User: The target is an ASCH domain-containing protein from Dickeya: MKALSIRQSWAWLIVNGYKDIENRSWHTKYRGQVLIHAAATMPTPAEWREAMRVAQLAGAPAIPSFEMMDKGGIVGYATITGTCESSSSPWFFGPVGFMKLSG

The starting nanobody, numbered sequentially, is: QVQLQESGGGLVQAGGSLRLSCAASGSLSSINAMDWDRQAPGKQRELVATIKRDGVTIYADSVKGRFTISRDNAKNTVYLQMNSLKPEDTAVYYCNARVFLEDLNYKSYWGQGTQVTVSS

The two are predicted to dock like this:
Amino acid sequence: MKALSIRQSWAWLIVNGYKDIENRSWHTKYRGQVLIHAAATMPTPAEWREAMRVAQLAGAPAIPSFEMMDKGGIVGYATITGTCESSSSPWFFGPVGFMKLSG
Amino acid sequence: QVQLQESGGGLVQAGGSLRLSCAASGSLSSINAMDWDRQAPGKQRELVATIKRDGVTIYADSVKGRFTISRDNAKNTVYLQMNSLKPEDTAVYYCNARVFLEDLNYKSYWGQGTQVTVSS
Repeated sequence: MKALSIRQSWAWLIVNGYKDIENRSWHTKYRGQVLIHAAATMPTPAEWREAMRVAQLAGAPAIPSFEMMDKGGIVGYATITGTCESSSSPWFFGPVGFMKLSG
Repeated sequence: QVQLQESGGGLVQAGGSLRLSCAASGSLSSINAMDWDRQAPGKQRELVATIKRDGVTIYADSVKGRFTISRDNAKNTVYLQMNSLKPEDTAVYYCNARVFLEDLNYKSYWGQGTQVTVSS
């Protein structure tokens, strides 16, 4: 089974269905279910504020504290349905987006 | 490394307009998005407009229809055209460049801010 390793709070946003795009520098032909691994690394305050900033723009709910999130292992799954180089999603930063991530 | 310089702030009467500029220099090819944020006294900083590398723009509901973000690639400058200004728009406006760093996700570079004051 393929897995993607993603930093919190981004992993939480994906597995709970708020974030529909994962950003990478490479395309994949893989389609289907992927396991989401949440890194145990504590995000910097700047990284955390960025997630909150984009969540506010996207209309997502308040993000729980890092301490309340699962990490250091598989936290859920999502489905990759495609990749893109452009998107109207506030979660797309690029250069490549993996689309339709849901848990 | 990216450096940002804002300009165009000032005092304007309600209903008026201002155009903010953000000139970027440094390693510009790595910029994935340019943003305008604002921070009013006693409030948290708010992301109000984004223009992405692909030209897609996104606006906060509070400014939608009144503010327009645009880019002049020849001048490496991003603009915020602010129309129909309200006293509630009074804030320090900050320019931000989001740079993709795969191992750190993204890094933000911030300008110094420019004051916009809207009198009633």

Reply: All structures and binding outcomes here are computer predictions rather than measurements.

User: The first candidate is p.Leu104His, in the binder's CDR3, where leucine makes no lasting contact. Does it improve binding?

Reply: No, it is predicted to be roughly neutral. Histidine rests against the target's Arg24 and hydrogen-bonds to it, apparently adding little. The starting design remains the template.

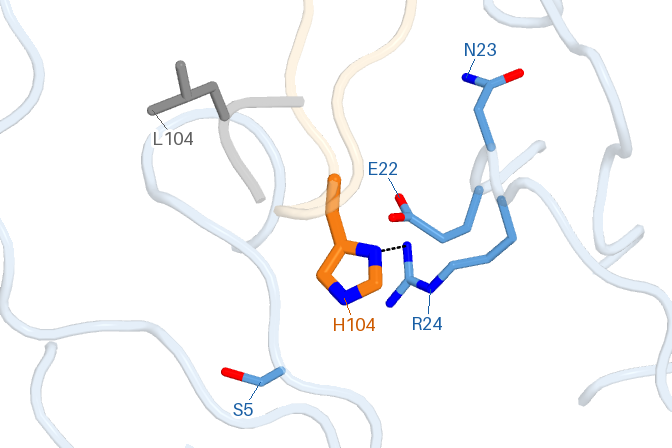
The p.Leu104His site near target Asn23 and Arg24, with the old side chain gray, the new one orange and target residues blue. Dashes in these pictures mark polar contacts in a single prediction; some don't hold up in repeat predictions, and the text doesn't count them.

User: Next come p.Asp35Thr in CDR1, with p.Asn96Asp and p.Arg98Lys in CDR3. Asp35 forms a salt bridge with the target's Arg53, which Asn96 grazes, while Arg98 meets target Glu50 and Phe93. True or false: this candidate beats the template.

Reply: False, it is predicted to do far worse, with no reliable docking. Disturbing the charges around Arg53 may be responsible, but no single mutation can be blamed.

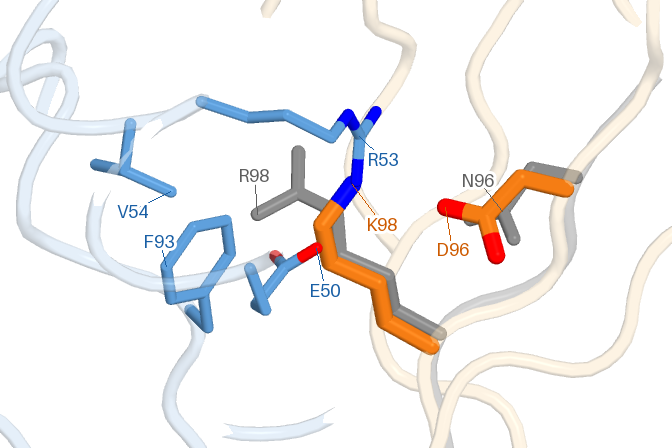
Mutations p.Arg98Lys and p.Asn96Asp near target Glu50 and Arg53.

User: The binder's Tyr106, in CDR3, lies against target Phe93. What does p.Tyr106Pro do to affinity?

Reply: It reduces predicted affinity. Proline touches target Trp10 and Glu50 instead, while binder Asn32 loses its hydrogen bond to Phe93 and binder Phe100 leaves target Ser25. This loop may need the aromatic ring to settle properly.

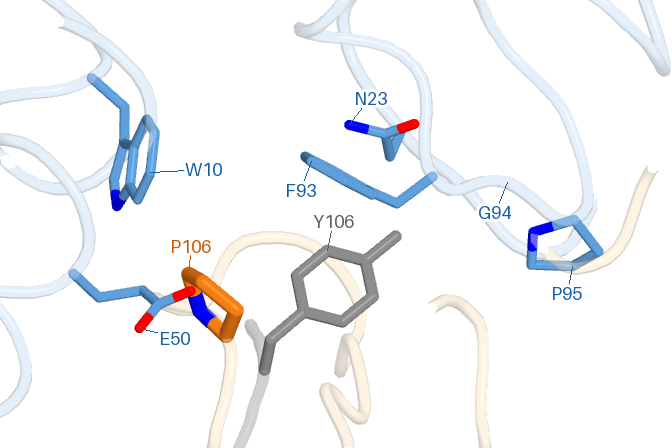
The p.Tyr106Pro site with target Trp10, Glu50 and Phe93.

User: Does combining p.Asp35Glu, p.Lys52Phe and p.Tyr106Thr help? Besides Asp35 and Tyr106, this replaces CDR2's Lys52, which hydrogen-bonds to the target backbone at Ser87, Ser89 and Phe92.

Reply: No, predicted binding is far worse, and no convincing complex emerges. Phenylalanine cannot donate lysine's hydrogen bonds, a plausible cause, though the other mutations may contribute.

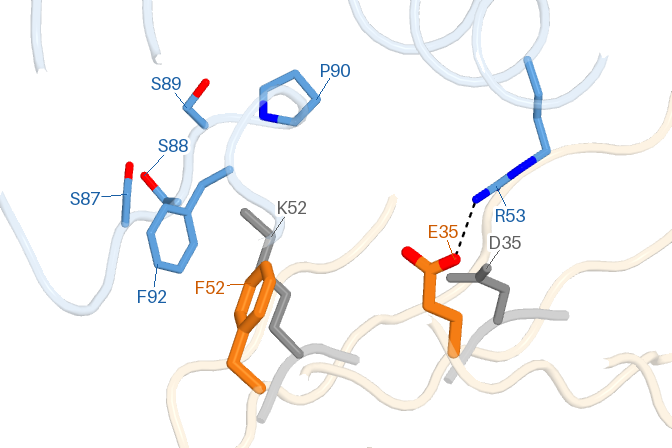
Mutations p.Lys52Phe and p.Asp35Glu with target Arg53, Ser87, Ser89 and Phe92.

User: True or false: p.Asp35Trp alone, replacing that partner of target Arg53, outperforms the template.

Reply: False, it is expected to fall far behind, with its placement uncertain. Tryptophan is probably too bulky for this polar spot.

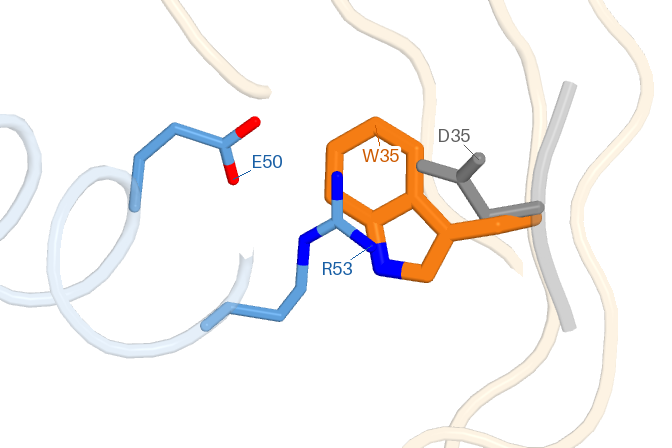
The p.Asp35Trp site near target Glu50 and Arg53.

User: In CDR1, Asn32 hydrogen-bonds to the backbone of target Phe93. What does p.Asn32Ala do?

Reply: It leaves predicted affinity about the same. Alanine nestles against Phe93, and binder Phe100 gains contact with target Gly94, so the hydrogen bond seems dispensable.

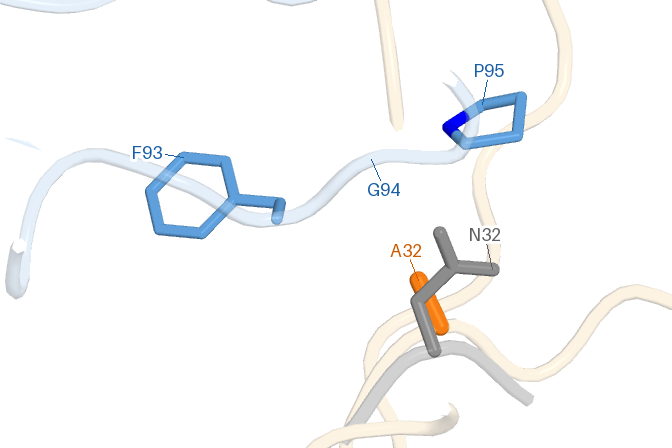
The p.Asn32Ala site beside target Phe93, Gly94 and Pro95.

User: Do p.Asn32Val, p.Ile58Tyr and p.Phe100Met improve binding? Asn32 bonds to target Phe93, CDR2's Ile58 touches target Leu57 and Pro90, and CDR3's Phe100 covers target Arg24, Ser25 and Pro95.

Reply: No, they make predicted binding much worse, leaving no trustworthy pose. Losing the flat ring at 100 or crowding position 58 could explain it.

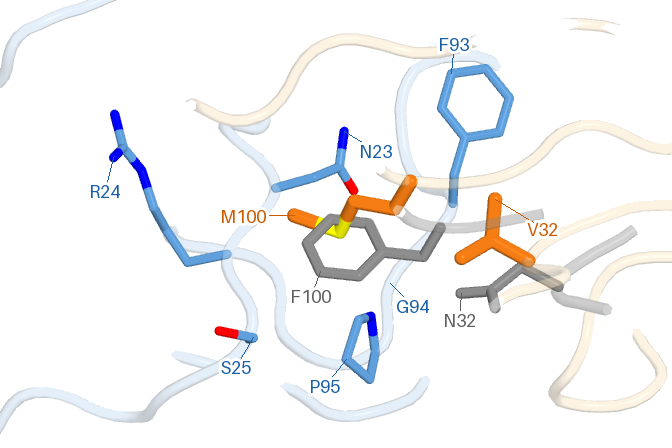
Mutations p.Phe100Met and p.Asn32Val with target Arg24, Ser25, Phe93 and Pro95.

User: True or false: p.Lys52Tyr, p.Phe100Ile and p.Leu104Asn together win. They replace the lysine holding the target backbone, that same ring and the idle leucine.

Reply: False, the prediction is far poorer, without a dependable arrangement. Lys52 and Phe100 are the likelier losses, although neither is tested alone.

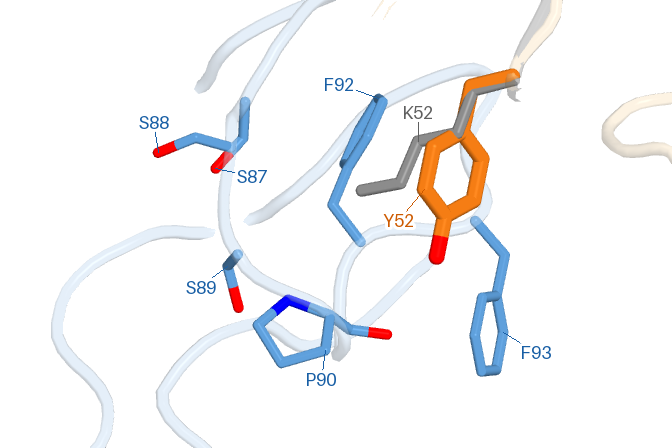
The p.Lys52Tyr variant laid onto the template's pose, near target Ser87, Ser89 and Phe92.

User: What do p.Val56Ile, p.Leu104Asp and p.Asn105Tyr do to affinity? CDR2's Val56 touches target Ser88, while the two CDR3 residues have no stable partners.

Reply: They raise it in the model, and this becomes the template. Asp104 forms salt bridges with target Lys19 and Arg24 and hydrogen-bonds to Asn23, despite the like-charged Glu22 nearby. Tyr105 lies against target Arg7, Trp10 and Glu47, and Ile56 adds target Ser87. Binder Asp103 also pairs with Arg24, while Asn32 loses its hydrogen bond. Engaging the loop's unused tip probably helps, but the mutations share the credit.

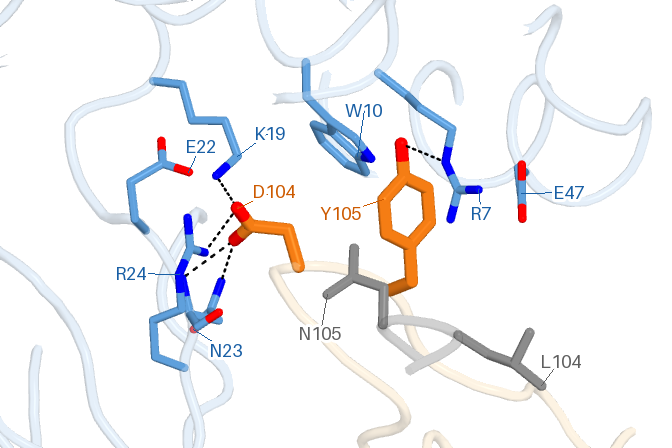
Mutations p.Leu104Asp and p.Asn105Tyr with target Arg7, Trp10, Lys19, Asn23 and Arg24.

User: Does p.Asp35Gln, at the salt bridge to target Arg53, improve binding?

Reply: No, the predicted effect is about neutral. Glutamine hydrogen-bonds to Arg53, suggesting that a modest polar side chain suffices without the charge.

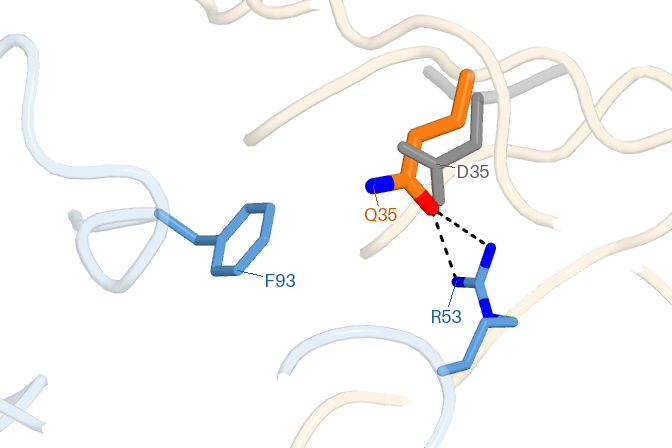
The p.Asp35Gln site with target Arg53 and Phe93.

User: Binder Tyr105 touches target Arg7, Trp10 and Glu47, hydrogen-bonding to Arg7. True or false: p.Tyr105Phe outperforms the template.

Reply: False, the two are predicted to tie. Phenylalanine keeps the packing without the hydrogen bond, so the hydroxyl appears to matter little.

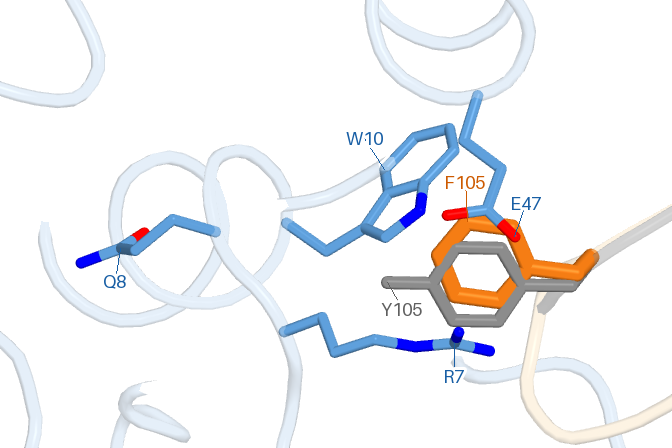
The p.Tyr105Phe site among target Arg7, Trp10 and Glu47.

User: CDR2's Thr50 only brushes target Leu57 and Phe93. What does p.Thr50Trp do?

Reply: It sharply reduces predicted affinity. Tryptophan reaches target Val54, Leu57, Pro90 and Phe93, and binder Asn32 regains its hydrogen bond, but binder Asp54, Phe100 and Asp104 each lose a contact. The large ring may wedge the surfaces out of alignment.

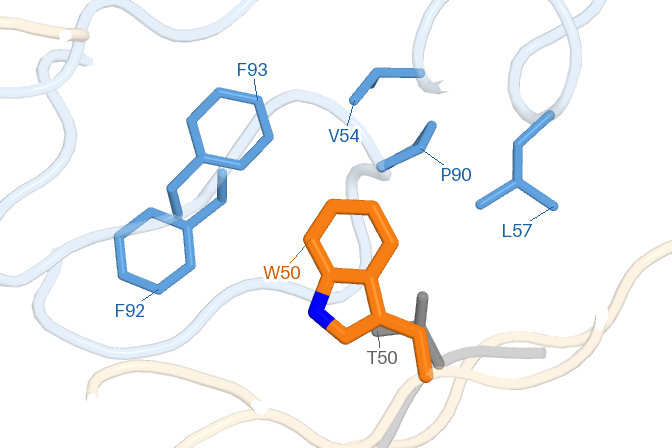
The p.Thr50Trp site among target Val54, Leu57, Pro90 and Phe93.

User: Does p.Arg98Val help? Arginine pairs with target Glu50 and touches Phe93, but sits near the like-charged Arg53.

Reply: No, computed binding is far worse, with no credible docking. Arginine's reach and charge probably outweigh any repulsion, and short, neutral valine supplies neither.

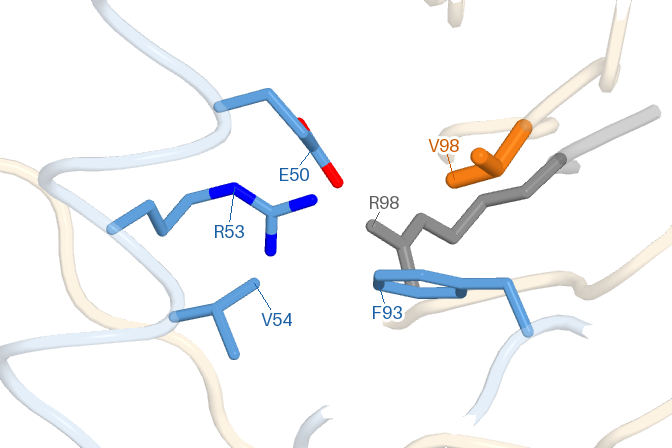
The p.Arg98Val site near target Glu50, Arg53 and Phe93.

User: True or false: p.Asp103Gly, p.Asp104Ile and p.Tyr105Ser beat the template. The aspartates pair with target Arg24, Asp104 also holds Lys19 and Asn23, and Tyr105 covers target Arg7, Trp10 and Glu47.

Reply: False, the model has them roughly level. The salt bridges go and Gly103 scarcely touches the target, but Ile104 takes over Arg7 and Glu47, and Ser105 meets Trp10. Binder Glu102 gains hydrogen bonds to target Ser25 and Trp26. The loop seems to find an alternative fit.

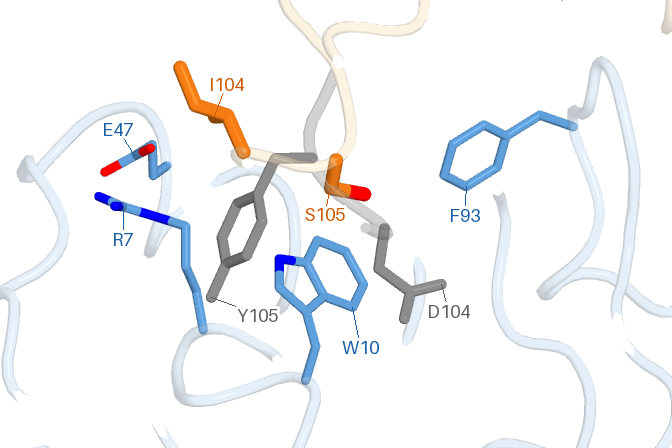
Mutations p.Asp104Ile and p.Tyr105Ser with target Arg7, Trp10 and Glu47.

User: What about p.Ile58Val, p.Tyr59Asn and p.Val99Ile? In CDR2, Ile58 touches target Leu57 and Pro90, and Tyr59 skims Leu57. CDR3's Val99 has no steady partner.

Reply: Predicted affinity rises, and all three enter the template. Their contacts are essentially unchanged and do not explain the gain.

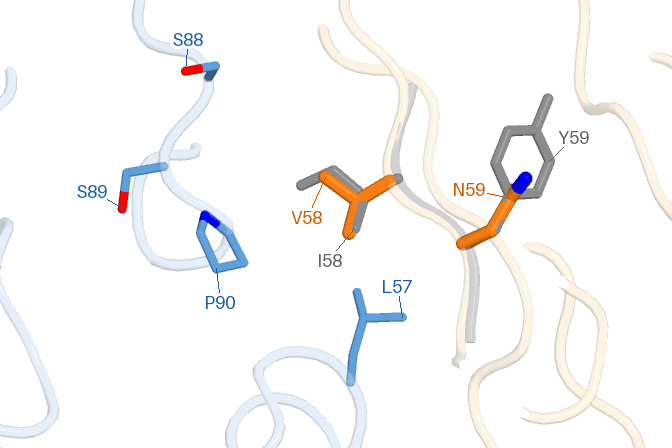
Mutations p.Ile58Val and p.Tyr59Asn near target Leu57 and Pro90.

User: Does p.Tyr106Pro improve this template? Tyr106 now touches target Phe93 and hydrogen-bonds to target Asn23 and Gly94.

Reply: Yes, predicted binding improves, and the mutation is kept. Proline sits against target Glu50 and Phe93. Binder Tyr105 gains a hydrogen bond to target Gln8's backbone, and binder Asp103 switches from target Arg24 to Arg7, displacing binder Glu102. Proline hurt the starting design, so its rigidity may suit only the remodelled loop.

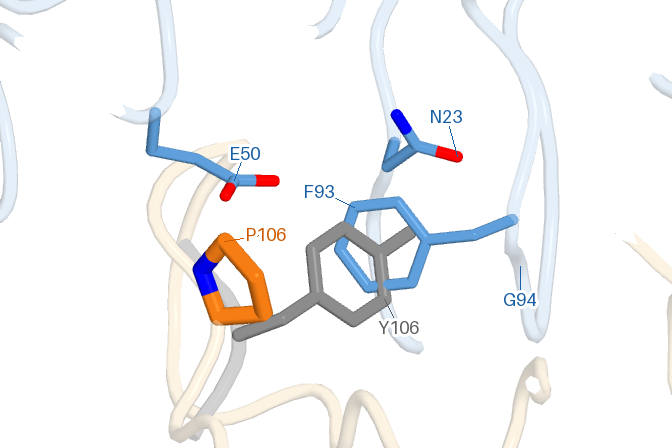
The p.Tyr106Pro site with target Asn23, Glu50 and Phe93.

User: True or false: p.Asn32Ala, p.Asp103Asn and p.Asp104Trp outperform the template. Asn32 rests on target Phe93, Asp103 pairs with target Arg7, and Asp104 holds target Trp10, Lys19 and Asn23.

Reply: False, they are predicted to do far worse. Ala32 and Asn103 hardly reach their partners, Trp104 shifts to target Arg24 and Ser25, and CDR2 loses some packing. An earlier candidate tolerates losing both aspartates, so tryptophan's bulk or the stiffer loop may matter more than charge alone.

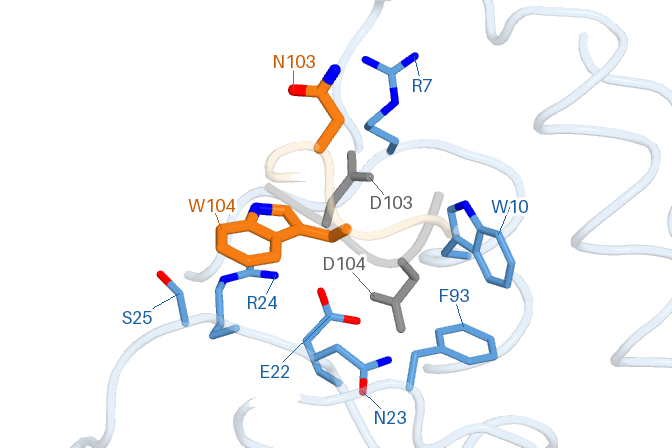
Mutations p.Asp104Trp and p.Asp103Asn with target Arg7, Asn23, Arg24 and Ser25.

User: Which design is best overall, and what does this target want?

Reply: The best carries p.Val56Ile, p.Ile58Val, p.Tyr59Asn, p.Val99Ile, p.Leu104Asp, p.Asn105Tyr and p.Tyr106Pro. It has a confidently modelled interface and is predicted to bind far better than the start: QVQLQESGGGLVQAGGSLRLSCAASGSLSSINAMDWDRQAPGKQRELVATIKRDGITVNADSVKGRFTISRDNAKNTVYLQMNSLKPEDTAVYYCNARIFLEDDYPKSYWGQGTQVTVSS

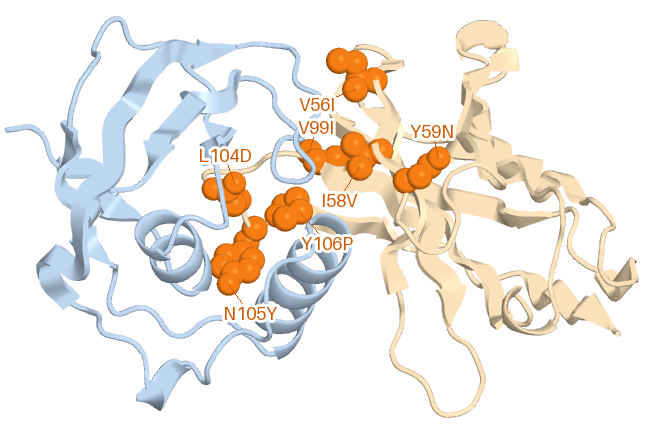
The final complex, target pale blue and binder pale orange, with changed side chains as orange spheres.

The predictions favor meeting target Arg53 with aspartate or glutamine at binder position 35, alongside framework Asp37, Leu47 and Trp110. They favor keeping Arg98, although its bridge to target Glu50 is absent from the final model. Lys52 against the target backbone and Phe100 across target Arg24 and Pro95 also look worth keeping, on the weaker evidence of combined mutations. Aliphatic residues at 56 and 58 suit target Ser88, Leu57 and Pro90.

In CDR3, the favored arrangement has aspartates at 103 and 104 facing target Arg7 and Lys19, an aromatic ring at 105 against target Trp10, and proline at 106, though other loop tips can fit. The predictions argue against tryptophan at 35, 50 and possibly 104, valine at 98, and proline at 106 in the original loop.